Reading a nanobody interface with a helix-turn-helix protein

The starting design is a nanobody that sits against a helix and neighbouring loop of a helix-turn-helix protein from Akkermansia glycaniphila.

Starting design: QVQLQESGGGLVQAGGSLRLSCAVSGITSNDYNMYWYRQAPGKQRELVAIIESDGSTAYADSAKGRFTISRDNTKNTVYLQMDNLKPEDTAVYYCNADVDDTLYWGQGTQVTVSS

Target: MEQKRIGLNIIGENLRRIRKSKKWTQTALIAHCQIMGWQLSRESLAKVETGLRRVNDAEVCLFAKVLRCPIDALMEGADEFLLAVARHGPDVS

Here is the predicted structure of the unmutated complex.
């Protein structure tokens, strides 16, 4: 399980790492999301963590808030993924 | 083999207090998280309080300042102390154990708050 996947977001691996460092299950993370008013399903979270779901800027902020971590922690090591994840639209191939 | 049993529900007048208990069996460690949910008739089940394996807690806005979740690891029991109860707190209350993302639910206990 050493392979990195280029996926639909740049935060998923870091999100999973930070969540696990708090010894939180995915259920625990979604419970904290729900308590703050964000109705994130466990299925959606699982897709975020594995790169199968896009994440918008508001969601990045909400994840950082829920985890009580700086946004930079979610972005750590993401530089090599930026073009692969961001590229959509007519000016790209 | 994990089983959860709620108790302590009942009828109470507004402004009163109740203490709900959730006895947990079939778990040999303290490494699980516990949640209290409630569901009023015709409404979606909503999360009320969280207590994590390390003892840290969080509360829904509707419960803050009135409800206190706690756990007694020697009895494998989680409590929800509900003070200053309001009619809008009327619901079936469920405890839920999260054991490494495997969820176990109790059968629920009715809380009814009369005006």

Numbering is sequential along each chain, with no antibody scheme. The binder's Y35 (CDR1), L47 (framework), I50 and A58 (CDR2) cover the target's helical T27, A28, A31, H32 and I35, while the binder's E52 (CDR2) meets target W24 and H32. From CDR3, D98, D101 and L103 gather around target T25, Q26 and T27. All structures and binding effects here are computed, not measured.

Problem: Is the Y35V mutant predicted to be the better binder?

Solution: No, it is predicted to be far worse. The tyrosine lies against target T27 and A31 and hydrogen-bonds to the A28 backbone. Valine, short and without a hydroxyl, probably cannot do either job, and the mutant has no reliable placement.

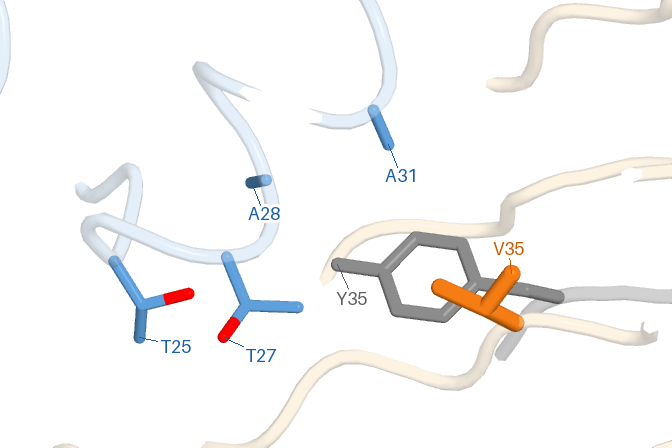
Y35V near target T27, A28 and A31, with the old side chain gray, the new one orange and target residues blue. Dashes in these pictures mark polar contacts in a single prediction; the text follows the consensus of the predictions, so the two can differ.

Problem: How would D98S change the modelled interaction?

Solution: It would weaken it greatly. The aspartate hydrogen-bonds to target T25 and rests against T25 and T27. No dependable complex emerges with serine, which may be too short to replace the carboxylate.

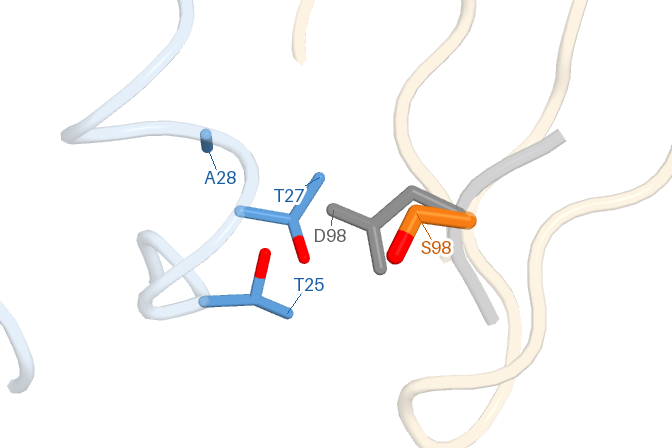
D98S near target T25 and T27.

Problem: Does E52T+L103F damage the predicted interface?

Solution: No, binding likely holds. T52 trades the glutamate's hydrogen bond to target H32 for one to W24, and F103 touches target T27 as leucine does. Binder D54 gains bonds to target K22 and W24, while Y35, D98 and D101 each lose a contact. Gains and losses seem to cancel, and the starting design stays.

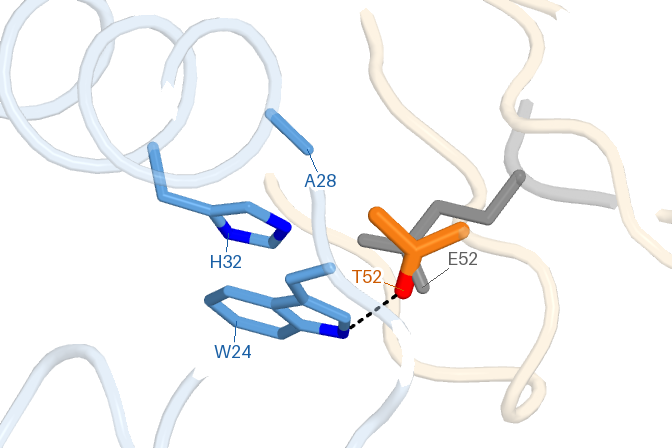
E52T near target W24 and H32.

Problem: Is N33D+Y35R predicted to bind better?

Solution: No, far worse, and its position on the target is uncertain. Binder N33 only grazes target T25 and A28, so the likelier cause is replacing the tyrosine ring with a flexible, charged chain over a small, uncharged patch. The pair does not separate the two effects.

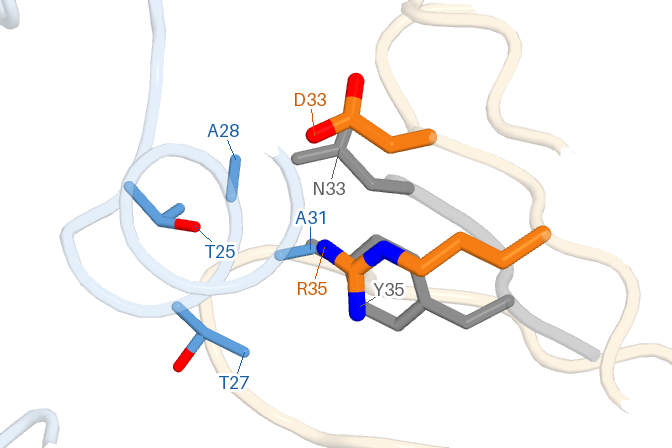
N33D and Y35R near target T25, T27, A28 and A31.

Problem: What would E52R+A58M do to the computed interaction?

Solution: It would weaken it sharply, leaving no credible docking. Arginine reverses the charge beside target W24 and H32, and methionine adds bulk where alanine meets target I35. Either could be responsible.

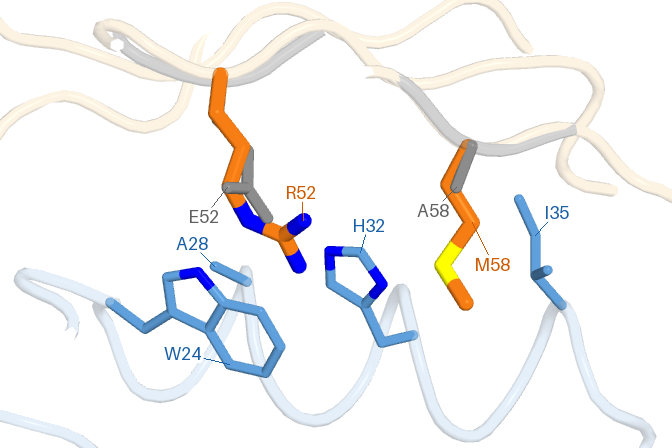
E52R and A58M laid onto the earlier pose, near target W24, H32 and I35.

Problem: Is D100S expected to harm binding?

Solution: No, binding likely benefits, and this becomes the best design so far. Both side chains at this CDR3 position merely brush target T25. Binder Y35 even loses its bond to target A28, and binder D101 its packing on target Q26, so the contacts do not explain the gain.

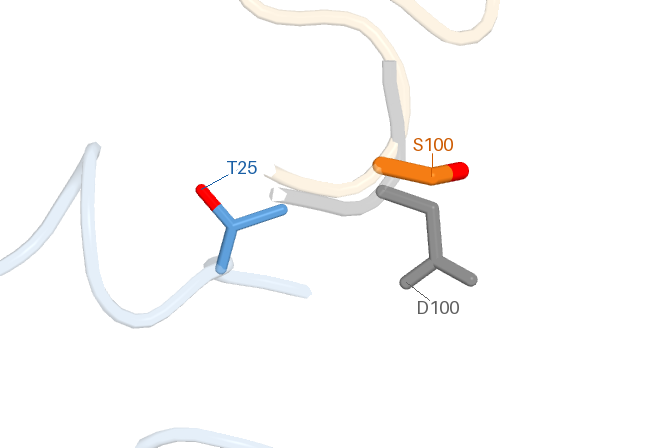
D100S near target T25.

Problem: Is S56W predicted to improve on the best design so far?

Solution: No, it is predicted to be much worse. This CDR2 serine makes only glancing contact with target W24. With tryptophan the complex cannot be placed reliably, perhaps because the large ring crowds the interface edge.

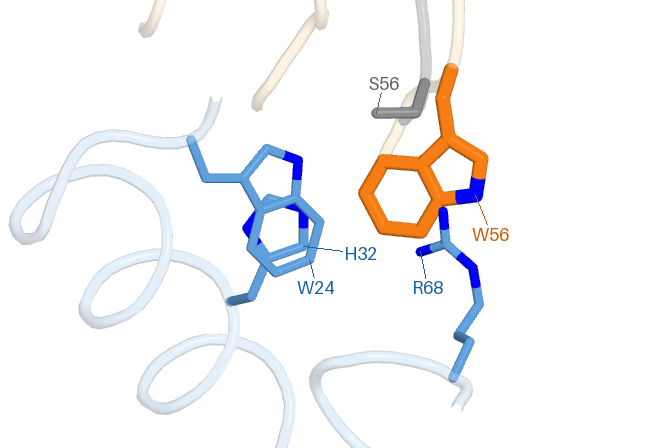
S56W near target W24, H32 and R68.

Problem: How would Y35Q alter the modelled interaction?

Solution: It would weaken it severely, with no trustworthy binding arrangement. Glutamine can hydrogen-bond but has no flat ring to lay over target T27 and A31. Together with valine, it suggests that the ring's size and shape matter.

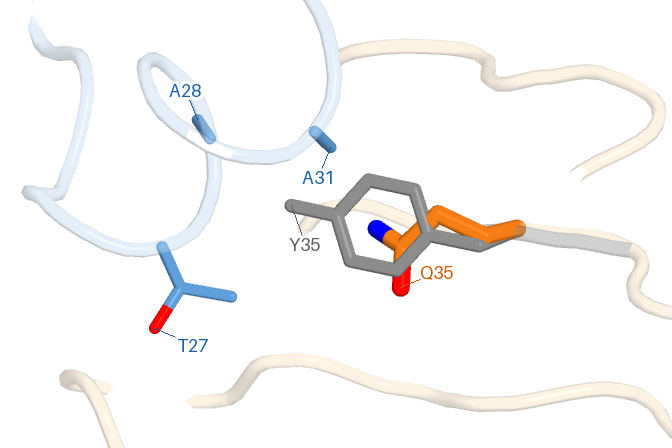
Y35Q laid onto the earlier pose, near target T27, A28 and A31.

Problem: Does D54S+A58E+S100D hurt predicted binding?

Solution: Yes, it likely suffers badly, and no clear pose remains. Binder D54 lightly touches target K22 and W24, and binder S100 lightly touches target T25. A58E puts a charge beside target I35, in a CDR2 that already carries E52. The cost cannot be pinned on one change.

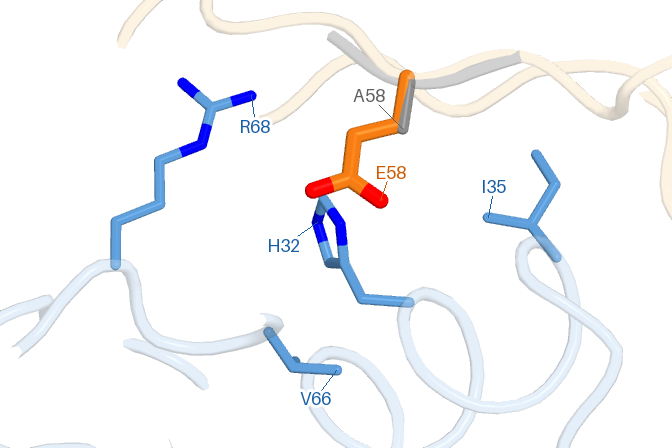
A58E laid onto the earlier pose, near target H32, I35 and R68.

Problem: Is Y59E+D98N the better binder in the prediction?

Solution: No, it is far worse and lacks a convincing placement. Binder Y59, in CDR2, hardly meets target I35. Asparagine keeps the shape of D98 but drops its charge, which may weaken the bond to target T25, though the new glutamate could also contribute.

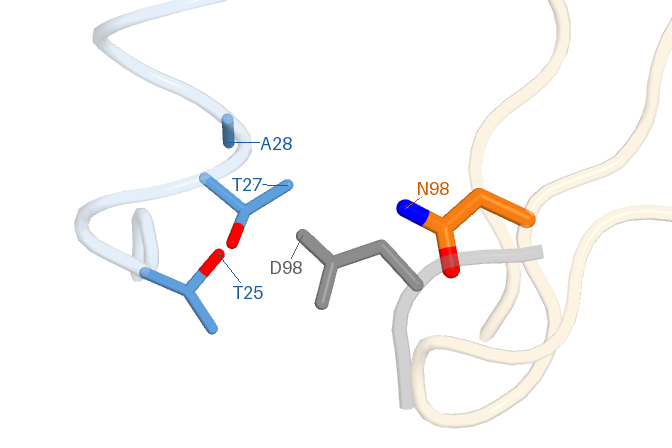
D98N near target T25 and T27.

Problem: How would E52T+Y59I affect the computed interaction?

Solution: It would strengthen it greatly, making this the best design so far, with S100 retained. T52 stays against target W24 but gives up the bond to H32, and I59 skims target I35 as tyrosine does. The gains appear in CDR1: N33 bonds to target T25, and Y35 packs against target A28 and regains its backbone bond. The binder may be seated better, but neither change earns the credit alone.

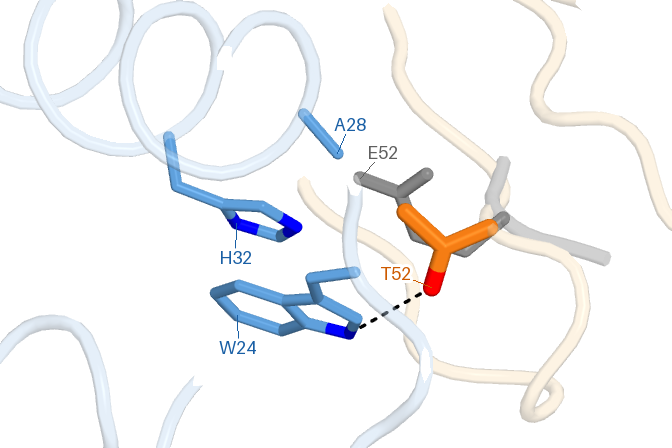
E52T near target W24, A28 and H32.

Problem: Is D54I+T57Y expected to damage the interface?

Solution: No, binding likely stays about the same, and the pair is not kept. Position 54 loses its hydrogen bond and packing with target W24, and position 57, also in CDR2, loses a backbone bond to target R68. Binder A58 and A60 leave target I35, while D101 regains packing on target Q26. The lost contacts appear dispensable here.

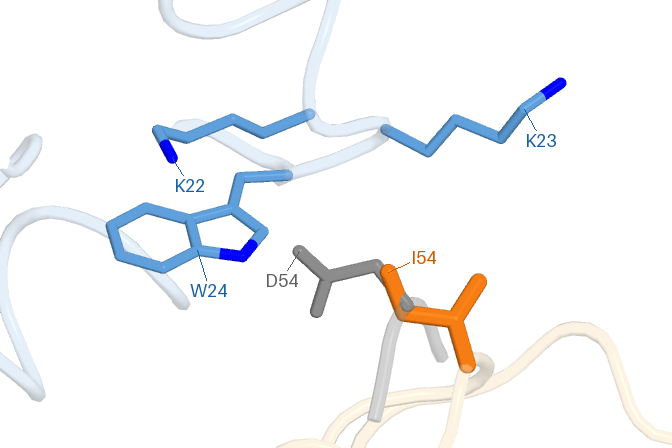
D54I near target K22 and W24.

Problem: Is S53K+S56D+D98S predicted to bind better?

Solution: No, far worse, with no settled pose. The two CDR2 serines sit at the rim, S53 by target K23 and S56 by target W24 and R68. The new lysine may repel K23, but D98S, which removes the carboxylate bonded to target T25, is costly even alone in the starting design.

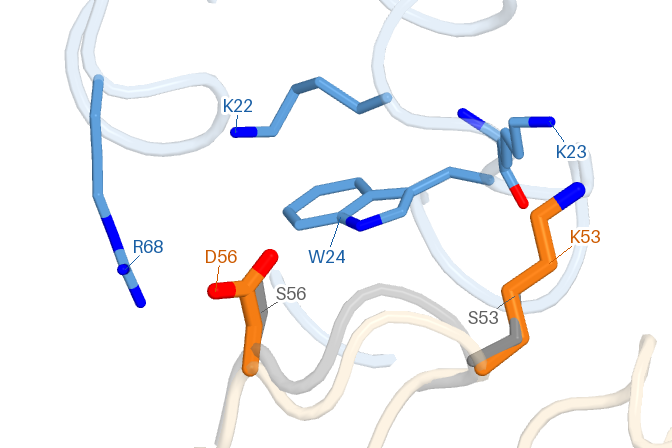
S53K and S56D laid onto the earlier pose, near target K23, W24 and R68.

Problem: What would Y35G+I59P+D98I do to the modelled interaction?

Solution: It would weaken it drastically, leaving the docking unresolved. Glycine removes the ring covering target T27, A28 and A31, isoleucine cannot hydrogen-bond to target T25, and proline may distort the strand near target I35. Their shares are unknown.

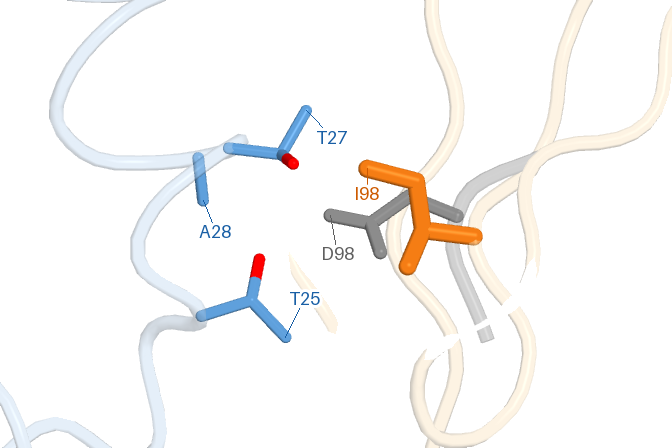
D98I laid onto the earlier pose, near target T25 and T27.

Problem: With T52 and I59 in place, does D54S+A58E+S100D harm predicted binding?

Solution: No, binding likely benefits, and this is now the best design so far. E58 lies along target H32 and I35 and forms a salt bridge with target R68. S54 lets go of target W24, D100 still only brushes target T25, and binder D101 adds packing on target Q26. The same trio fares badly in the earlier background, so context matters. One possibility is that E58 is accommodated only once the negative charge of E52 is gone.

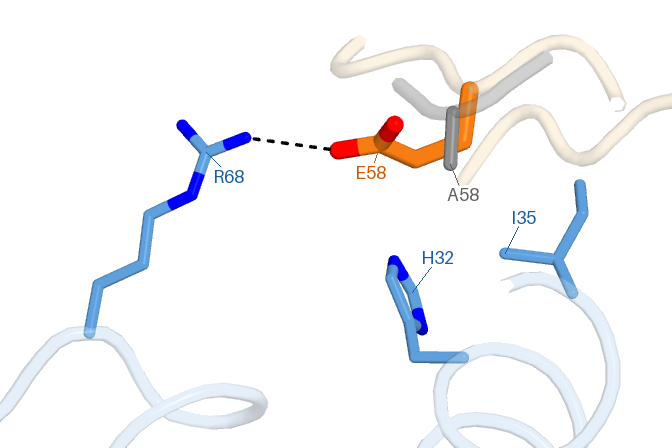
A58E near target H32, I35 and R68.

Problem: Is Y35A+D101H predicted to be the better binder?

Solution: No, it is far worse, and no reliable complex results. By now binder D101 hydrogen-bonds to the backbone of target Q26 and T27 and to the T27 side chain, and forms a salt bridge with target R42. Histidine probably cannot keep that network, but alanine also removes the Y35 ring, so the cost of D101H alone is unknown.

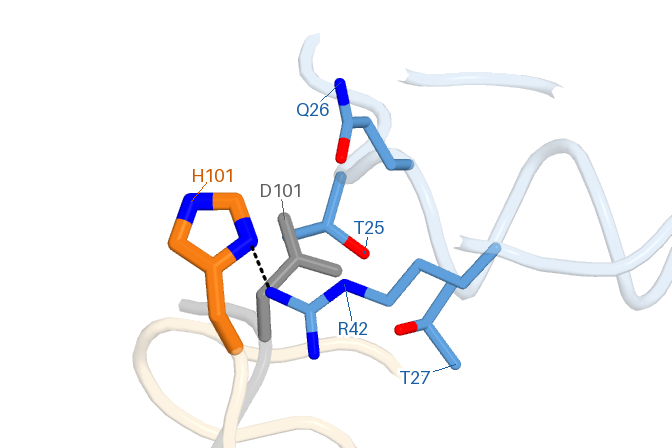
D101H near target T25, Q26, T27 and R42.

The best design overall is E52T+D54S+A58E+Y59I, with position 100 back to aspartate. It is predicted to bind far better than the start, through a confidently modelled interface.

Final design: QVQLQESGGGLVQAGGSLRLSCAVSGITSNDYNMYWYRQAPGKQRELVAIITSSGSTEIADSAKGRFTISRDNTKNTVYLQMDNLKPEDTAVYYCNADVDDTLYWGQGTQVTVSS

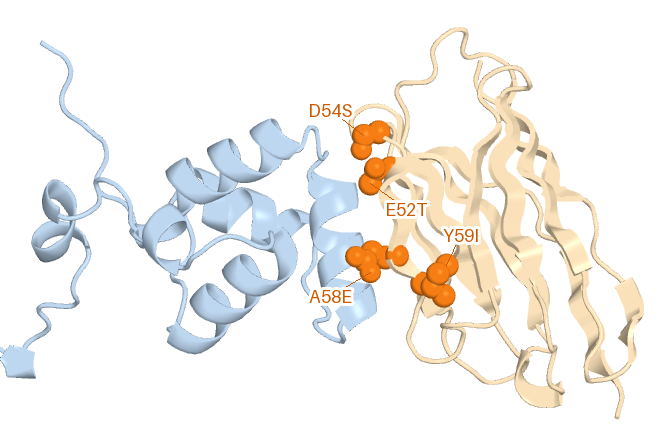
The final complex, with the target pale blue, the binder pale orange and side chains that differ from the start as orange spheres.

Against this target, the predictions favor tyrosine at binder position 35, covering target T27, A28 and A31, and aspartate at 98, bonded to target T25. Every mutant that replaces either fares far worse. Binder D101 suits the start of the target helix and R42, with N33 bonding to target T25 and L103 touching target T27, though none of these three is tested alone. Nonpolar L47, I50 and A60 on the binder cover the patch around target I35. A glutamate at 58 can reach target R68, and is favored together with S54 and D100 once T52 and I59 are present. The predictions argue against tryptophan at 56 and, less certainly, against E52R+A58M or keeping glutamates at both 52 and 58.